# Mutating a minibinder against a putative head-tail joining protein

The target is a putative head-tail joining protein from a viral metagenome.

Target sequence: MGISSGLLNHTLTLQTLTETDDGMGGVTSSWSDNGQFRARISPLTSQERLMQDKNTNTTTHKIYCDNMAVSPKDRIKWGSYYFEITGIVNPSEMYHHLEIQVREIDSV

Starting binder sequence: PPPIRPEDITPDQYELLFAMWIYNDGDPEAIRRLADAFPERADAENRALYDRFRPDLDALIDAYLELRERAARQ

A model of the two together, with the target as the first chain:
């Protein structure tokens, strides 16, 4: 029970933040690829963008996919585009799919 | 008929509603306004679901929009 494969039109890459010892008692952080997944990516409509709460991160896109392990601290790569996660919604536990709200960002 | 609760949407009903949602770019007003146009855009599987659930479609759309509104408040 999941999203019809015909509706998932892209392959995206999940990236996780990896901390590496900097040799001086601290850490540096870098993004590591943590798997690919099929998804549907849609930009927000003009009306949705106008209705957003100005005190939250500005979502630019919605990503629909089958249920998967994902953290709000992860980011998503699609070719040369990068997206930070602004929300993760599971509209129905019974159907086991996610809607990941994201904001397009420049690459690090 | 009585309203359909979001939690009572069946998997096949959900598949139809999600396809309609996606084909209308996630626009809550468009999913109802353009419902009659959906079969012309749909593949055979989604058209069969549409024909099967057509009698309850308004109630299903109401339930789906409520489901999405609940999810947005989380």
């Amino acid at each position: 029970m999941g999203i019809s494969s015909g509706l998932l039109n892209h392959t995206l890459t999940l990236q996780t933040l990896t901390e590496t010892d900097d040799g001086m008692g601290g850490v540096t952080s870098s993004w590591s690829d943590n798997g690919q997944f099929r998804a549907r990516i849609s930009p927000l409509t003009s009306q949705e963008r106008l209705m957003q709460d100005k005190n939250t991160n500005t979502t630019t896109h919605k990503i629909y996919c089958d249920n998967m392990a994902v953290s709000p601290k992860d980011r998503i790569k699609w070719g040369s585009y990068y997206f930070e996660i602004t929300g993760i919604v599971n509209p129905s536990e019974m159907y086991h799919h996610l809607e990941i709200q994201v904001r397009e960002i420049d690459s690090v | 008929p009585p309203p359909i609760r979001p939690e009572d949407i069946t998997p096949d009903q959900y598949e139809l509603l999600f396809a309609m949602w996606i084909y209308n770019d996630g626009d809550p007003e468009a999913i109802r306004r353009l419902a009659d146009a959906f079969p012309e855009r749909a593949d055979a599987e989604n058209r069969a679901l549409y024909d099967r659930f057509r009698p309850d479609l308004d109630a299903l759309i109401d339930a789906y929009l409520e489901l999405r509104e609940r999810a947005a408040r989380q």

Every complex described here is a computed model, and every binding outcome is a prediction rather than a measurement.

## 1. F18W

Consider F18W, in the binder's first helix. The starting design has no reliable placement on the target, so no contacts can be assigned to F18. Relative to that design, predicted affinity is raised.

The binder now settles into place, with W18 against target Y64 and H97. The larger ring system probably offers these aromatic residues enough surface to anchor the complex. This variant becomes the working design.

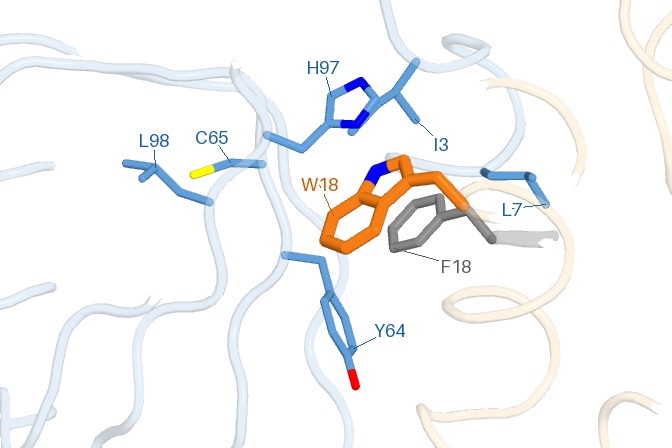
F18W, with the old side chain in gray, the new one in orange, and target residues including Y64 and H97 in blue. Each close-up shows one of several predicted models, with close polar atoms joined by dashes; only those that persist from model to model count as bonds in the text.

## 2. G26D

Binder G26 lies in a loop and just grazes target T45, K62 and Y64. The G26D variant is expected to show weaker binding than the working design.

The model no longer places the binder with confidence. Although aspartate could in principle pair with target K62, this loop may depend on glycine's small size or backbone freedom. G26 stays.

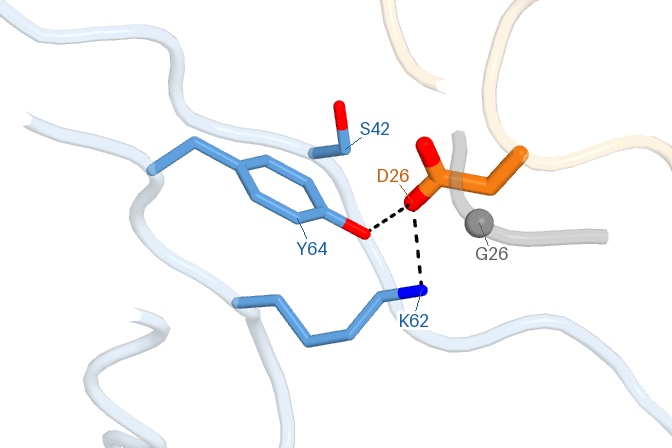
G26D, shown with target S42, K62 and Y64.

## 3. Y23D

Binder Y23, in the first helix, rests against target L7. Were the binder to take on Y23D, the predicted result would be a loss of binding strength.

D23 still touches L7, so the contacts alone do not explain the drop. One possibility is the cost of partly shielding a charged group from water beside a leucine. The mutation is dropped.

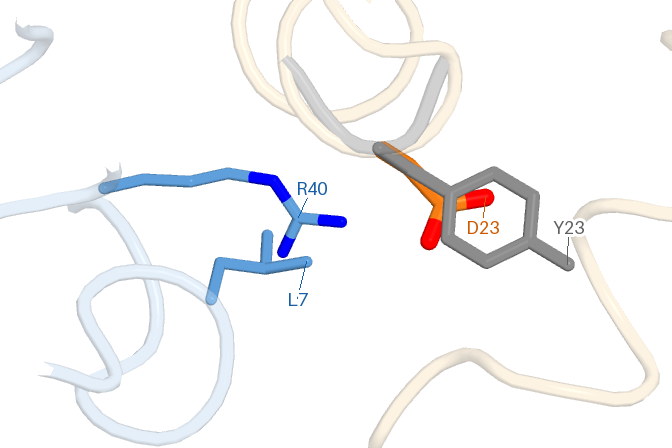
Y23D, shown with target L7 and R40.

## 4. Y23Q

Y23Q replaces the same tyrosine, which touches target L7, with glutamine. It makes predicted binding stronger.

Q23 also meets L7, so again the partner is unchanged. The aromatic ring seems dispensable, and glutamine may do better than aspartate because it is neutral, longer and more comfortable in a helix. The working design is now F18W+Y23Q.

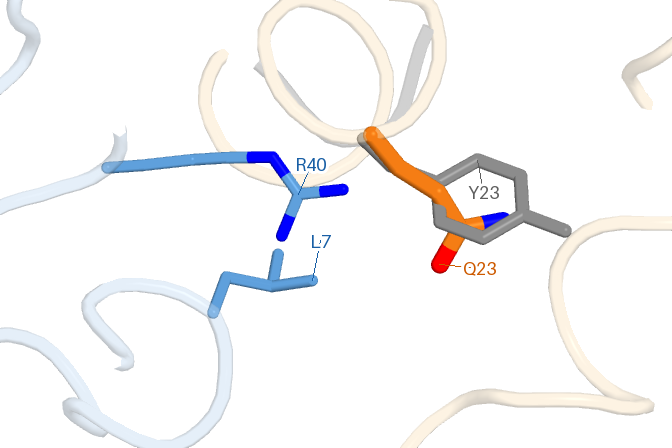
Y23Q beside target L7 and R40.

## 5. G26S

G26S puts a small polar side chain on the binder glycine that skims target T45, K62 and Y64. Here the prediction is that binding is sharply down.

No dependable bound arrangement emerges. Serine is uncharged, so charge alone is unlikely to account for the trouble at this position. Tight space, or a backbone shape that favors glycine, would fit both substitutions. The working design keeps G26.

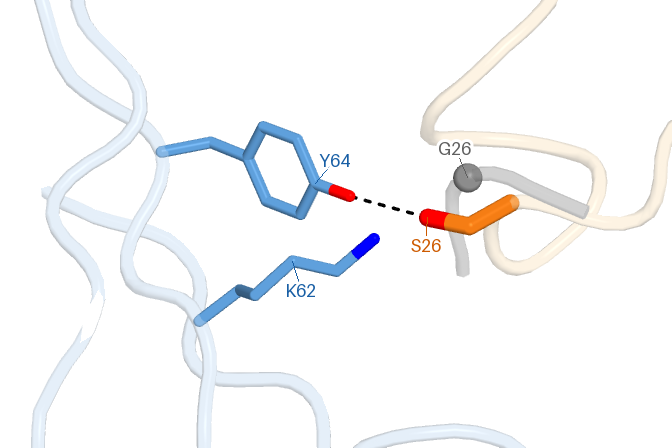
G26S, shown with target K62 and Y64.

## 6. Q74S

Q74S changes the binder's C-terminal residue, which has no consistent contact with the target. Carrying this mutation, the modeled complex appears about as stable as the working design.

S74 finds no lasting partner either, which probably explains why the exchange matters so little. Q74 is retained.

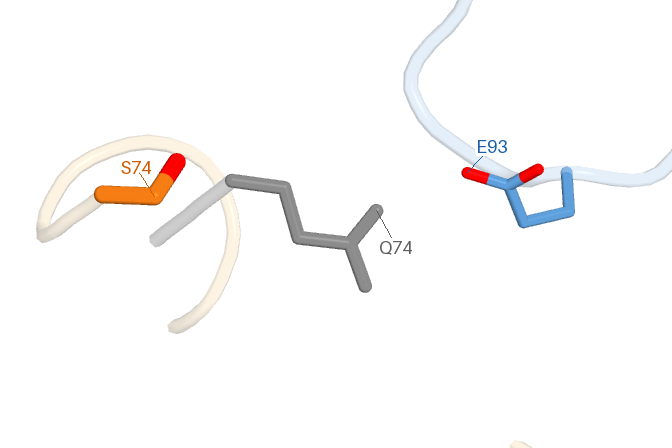
Q74S, shown with target E93.

## 7. I22Y

Consider I22Y, in the first helix. Binder I22 nestles against target L7, R40 and Y64, and its backbone forms a hydrogen bond with R40. Relative to the working design, predicted affinity is greatly lowered.

The variant has no convincing docked position. A site that accommodates the compact, nonpolar isoleucine may have no room for a long aromatic side chain ending in a hydroxyl. I22 stays.

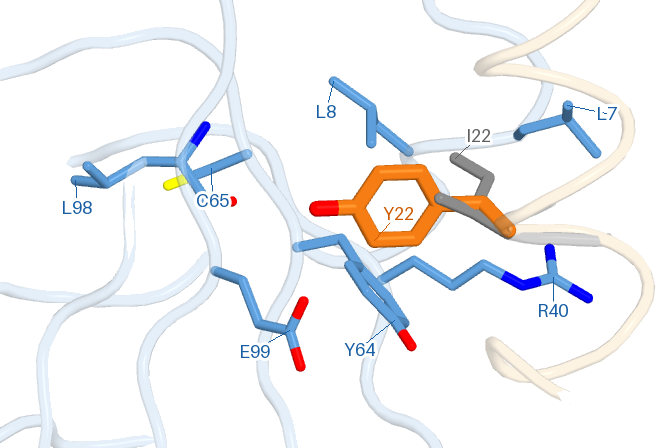
I22Y laid onto the earlier design's pose, with target residues including L7, R40 and Y64.

## 8. G26L

G26L brings a bulky hydrophobic residue to the binder loop, where glycine lightly brushes target T45, K62 and Y64. This variant is expected to bind far more weakly than the working design.

Once more the binder's placement becomes uncertain. Charged, polar and hydrophobic replacements have all done this, suggesting that the position needs glycine itself. The mutation is discarded.

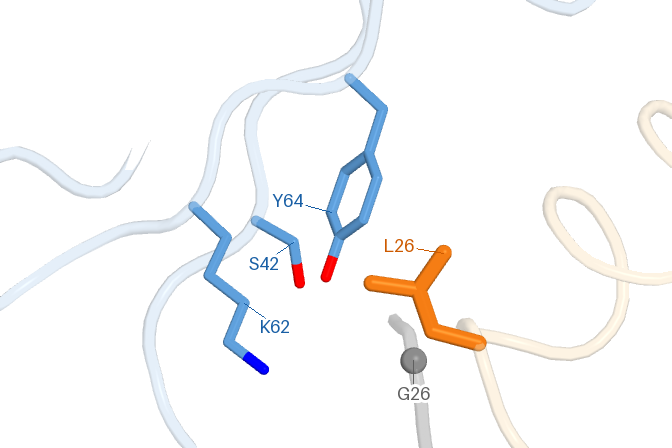
G26L beside target S42, K62 and Y64.

## 9. R68Y

Binder R68, in the fourth helix, lies against target P91 and forms a salt bridge with target E99. Were it changed to tyrosine, the predicted result would be an improvement in binding.

Y68 contacts target V89 and E99 and makes a hydrogen bond to E99. Elsewhere, the backbone of binder G26 gains a hydrogen bond to target Y64. Tyrosine plausibly repays the lost salt bridge by keeping a polar link to the glutamate while laying a rigid ring against the valine. The working design becomes F18W+Y23Q+R68Y.

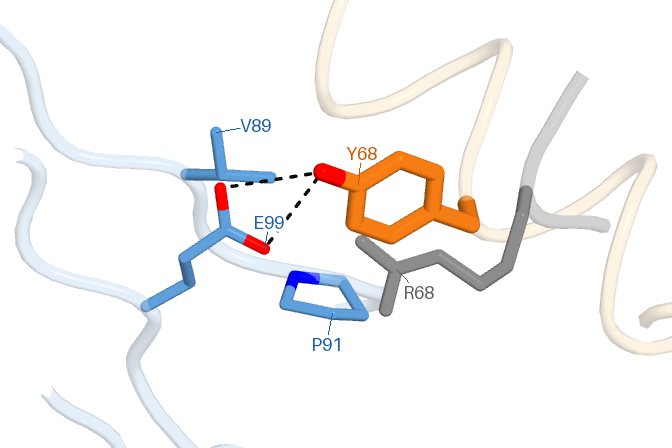
R68Y, shown with target V89, P91 and E99.

## 10. Y14L

Binder Y14, in the first helix, sits against target Y95 and H97. Y14L makes predicted binding much weaker.

L14 touches target S92, M94 and H96 instead, and the changes spread. Binder W18 and I22 pick up target I3, and binder D25 forms a salt bridge with target R40. Meanwhile, binder G26 loses its hydrogen bond to target Y64, and binder D27 parts from target T45.

The tyrosine may help seat the whole binder through its aromatic neighbors, a role for which the new contacts apparently cannot compensate. Y14 is kept.

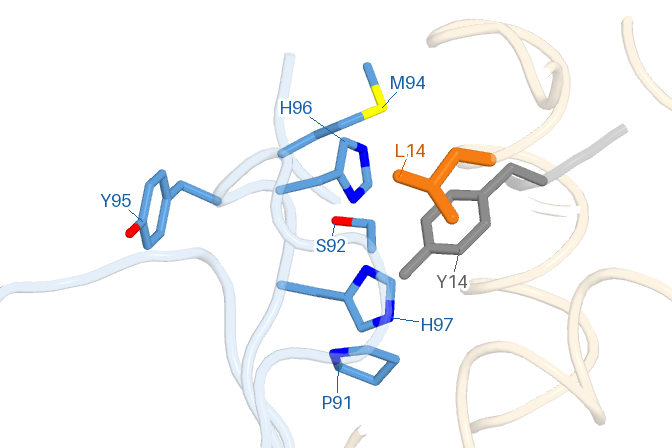
Y14L, with target residues including S92, M94, Y95, H96 and H97.

## 11. A72P

A72P alters the binder's C-terminal tail, where alanine touches target V89. The computed call is that binding is up.

P72 lies against target N90, and their backbones share a hydrogen bond. Binder Q74 gains a backbone-to-backbone hydrogen bond with target I88, binder R73 meets target V89, and binder W18 reaches target P91. Proline restricts backbone motion and may hold the tail in a shape suited to pairing with this stretch of the target. The working design is now F18W+Y23Q+R68Y+A72P.

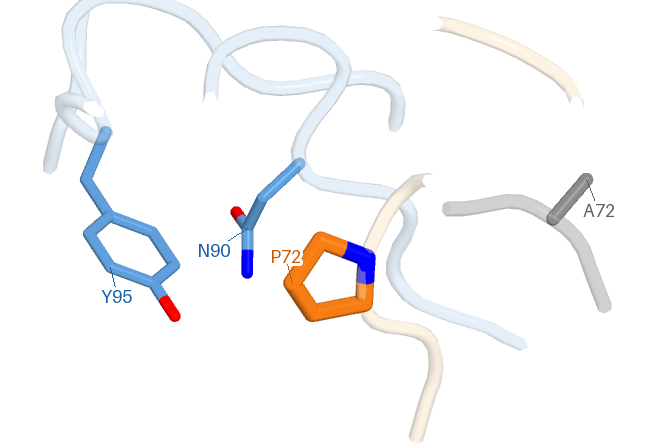
A72P, with the old binder laid onto the new pose and target N90 and Y95 drawn.

## 12. R73H

R73H changes the next residue in the tail, an arginine resting on target V89. With this mutation, the modeled complex appears less stable than the working design.

H73 keeps the contact with V89, leaving the cause unclear. Arginine's long, flexible chain may simply fit over the valine better than a short ring does. R73 remains.

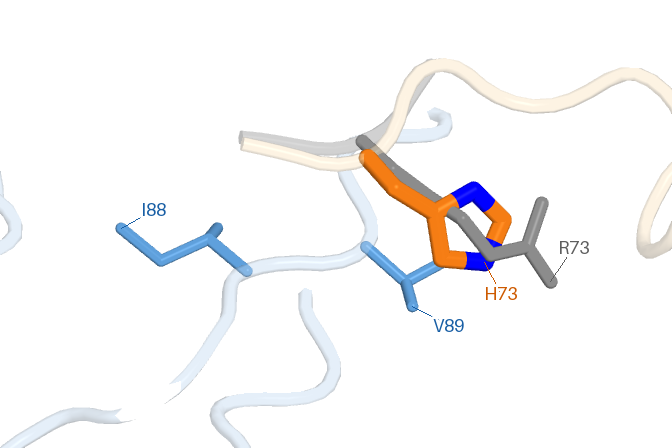
R73H beside target I88 and V89.

## 13. L49F

Consider L49F, in the binder's third helix, where leucine contacts target I3. Relative to the working design, predicted affinity is lowered substantially.

F49 has no persistent target contact, and binder Y68 loses a contact with target P91 that it makes in the working design. Both side chains are hydrophobic, so shape is the likelier issue: the flat ring may not fit where the branched leucine does. L49 stays.

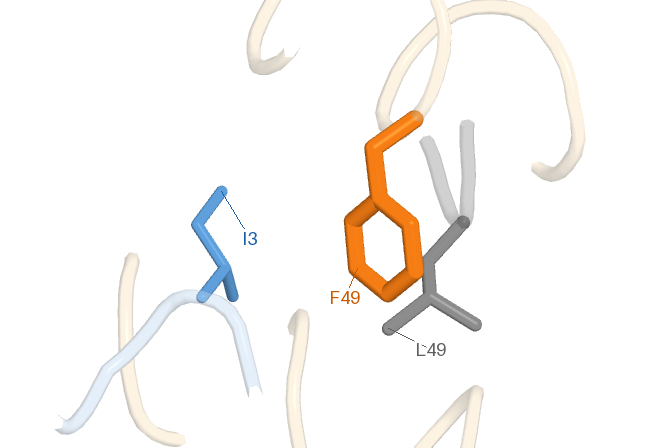
L49F, shown with target I3.

## 14. E45Y

Binder E45, about one helical turn from L49, also touches target I3. The E45Y variant is expected to show much weaker binding than the working design.

Y45 makes no stable contact with the target, and the binder shifts position. Binder W18 loses target P91, while binder D27 loses target T45. As at position 49, an aromatic ring near target I3 seems hard to accommodate without disturbing distant contacts. E45 is retained.

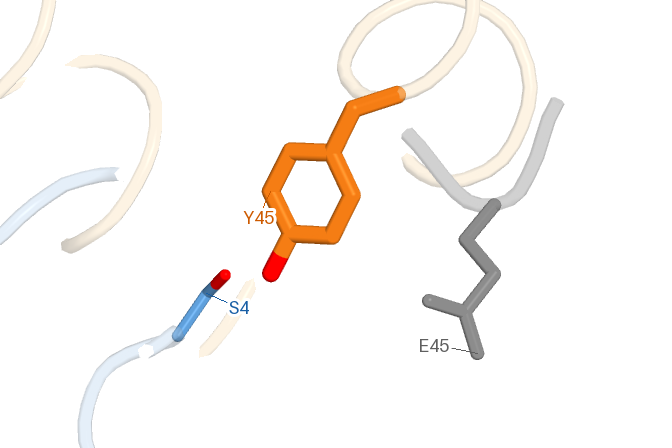
E45Y, with the old binder laid onto the new pose and target S4 drawn.

## 15. Y68F

Binder Y68 contacts target V89, P91 and E99 and is hydrogen-bonded to E99. Were the binder to take on Y68F, which removes only the hydroxyl, the predicted result would be a large loss of binding.

The model cannot settle on a bound position. Arginine and tyrosine can both donate a hydrogen bond to E99, whereas phenylalanine's side chain cannot. This suggests that the ring helps only when the glutamate also has a polar partner. Y68 stays.

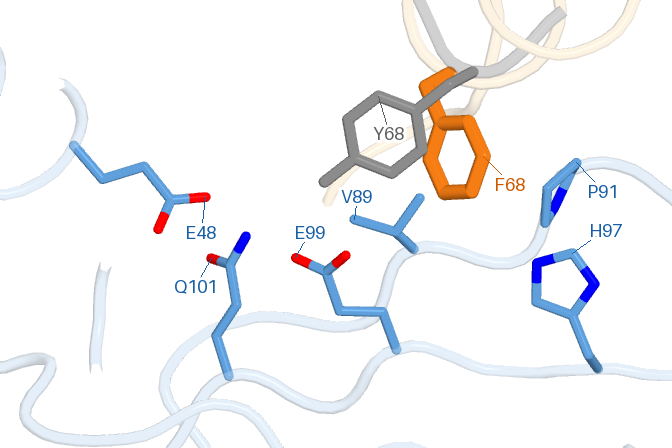
Y68F, with target residues including V89, P91 and E99.

## 16. W21R

Binder W21, in the first helix, makes only glancing contact with target Y64 and E99. W21R makes predicted binding far weaker.

Despite the possibility of a salt bridge to E99, the variant has no trustworthy placement. Such light contacts do not explain so large an effect. Tryptophan may support the binder's own fold or the positions of neighboring W18 and I22. The mutation is not carried forward.

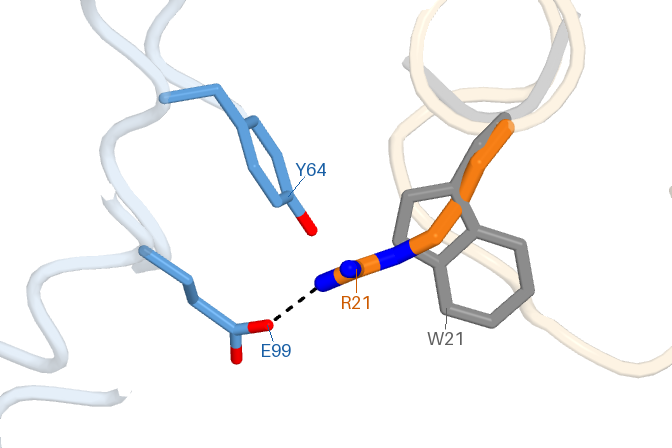
W21R beside target Y64 and E99.

## The resulting design

The best design overall carries F18W+Y23Q+R68Y+A72P. It has a confidently modeled interface and is predicted to bind far better than the starting design.

Final binder sequence: PPPIRPEDITPDQYELLWAMWIQNDGDPEAIRRLADAFPERADAENRALYDRFRPDLDALIDAYLELYERAPRQ

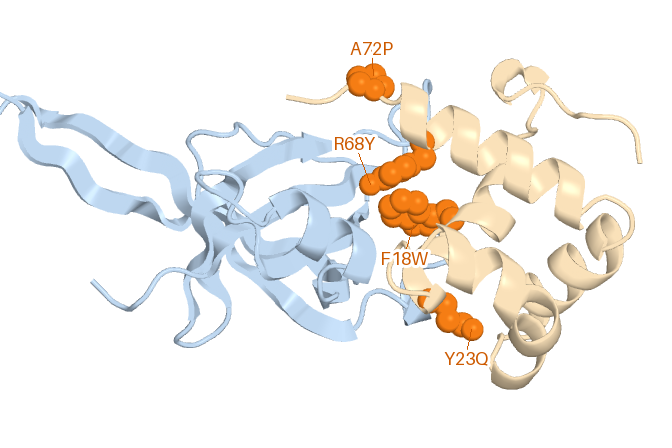
The whole final complex, with the target in pale blue, the binder in pale orange, and side chains that differ from the start as orange spheres.

## What this target wants from a binder

On the binder's first helix, the predictions favor aromatic side chains at 14 and 18. In the final model, Y14 touches target S92 and hydrogen-bonds to target H97, while W18 spans target Y64, P91 and H97. Nearby, they favor tryptophan at 21, a compact isoleucine at 22 against target L7, R40 and Y64, and neutral glutamine at 23.

The following loop does best with glycine at 26, whose backbone bonds to target Y64. On either side, binder D25 forms hydrogen bonds with target S42 and K62, and binder D27 touches target T45, though neither aspartate was varied.

Toward the binder's C terminus, the predictions favor tyrosine at 68, which supplies both a ring for target V89 and P91 and a hydroxyl for target E99. Proline at 72 and arginine at 73 suit a tail whose backbone pairs with target I88 and N90.

The predictions argue against adding a side chain at binder position 26, placing aromatic bulk at 22, or placing it at 45 and 49, where glutamate and leucine meet target I3. They also disfavor leucine at 14, arginine at 21, aspartate at 23, histidine at 73 and removal of the hydroxyl at 68.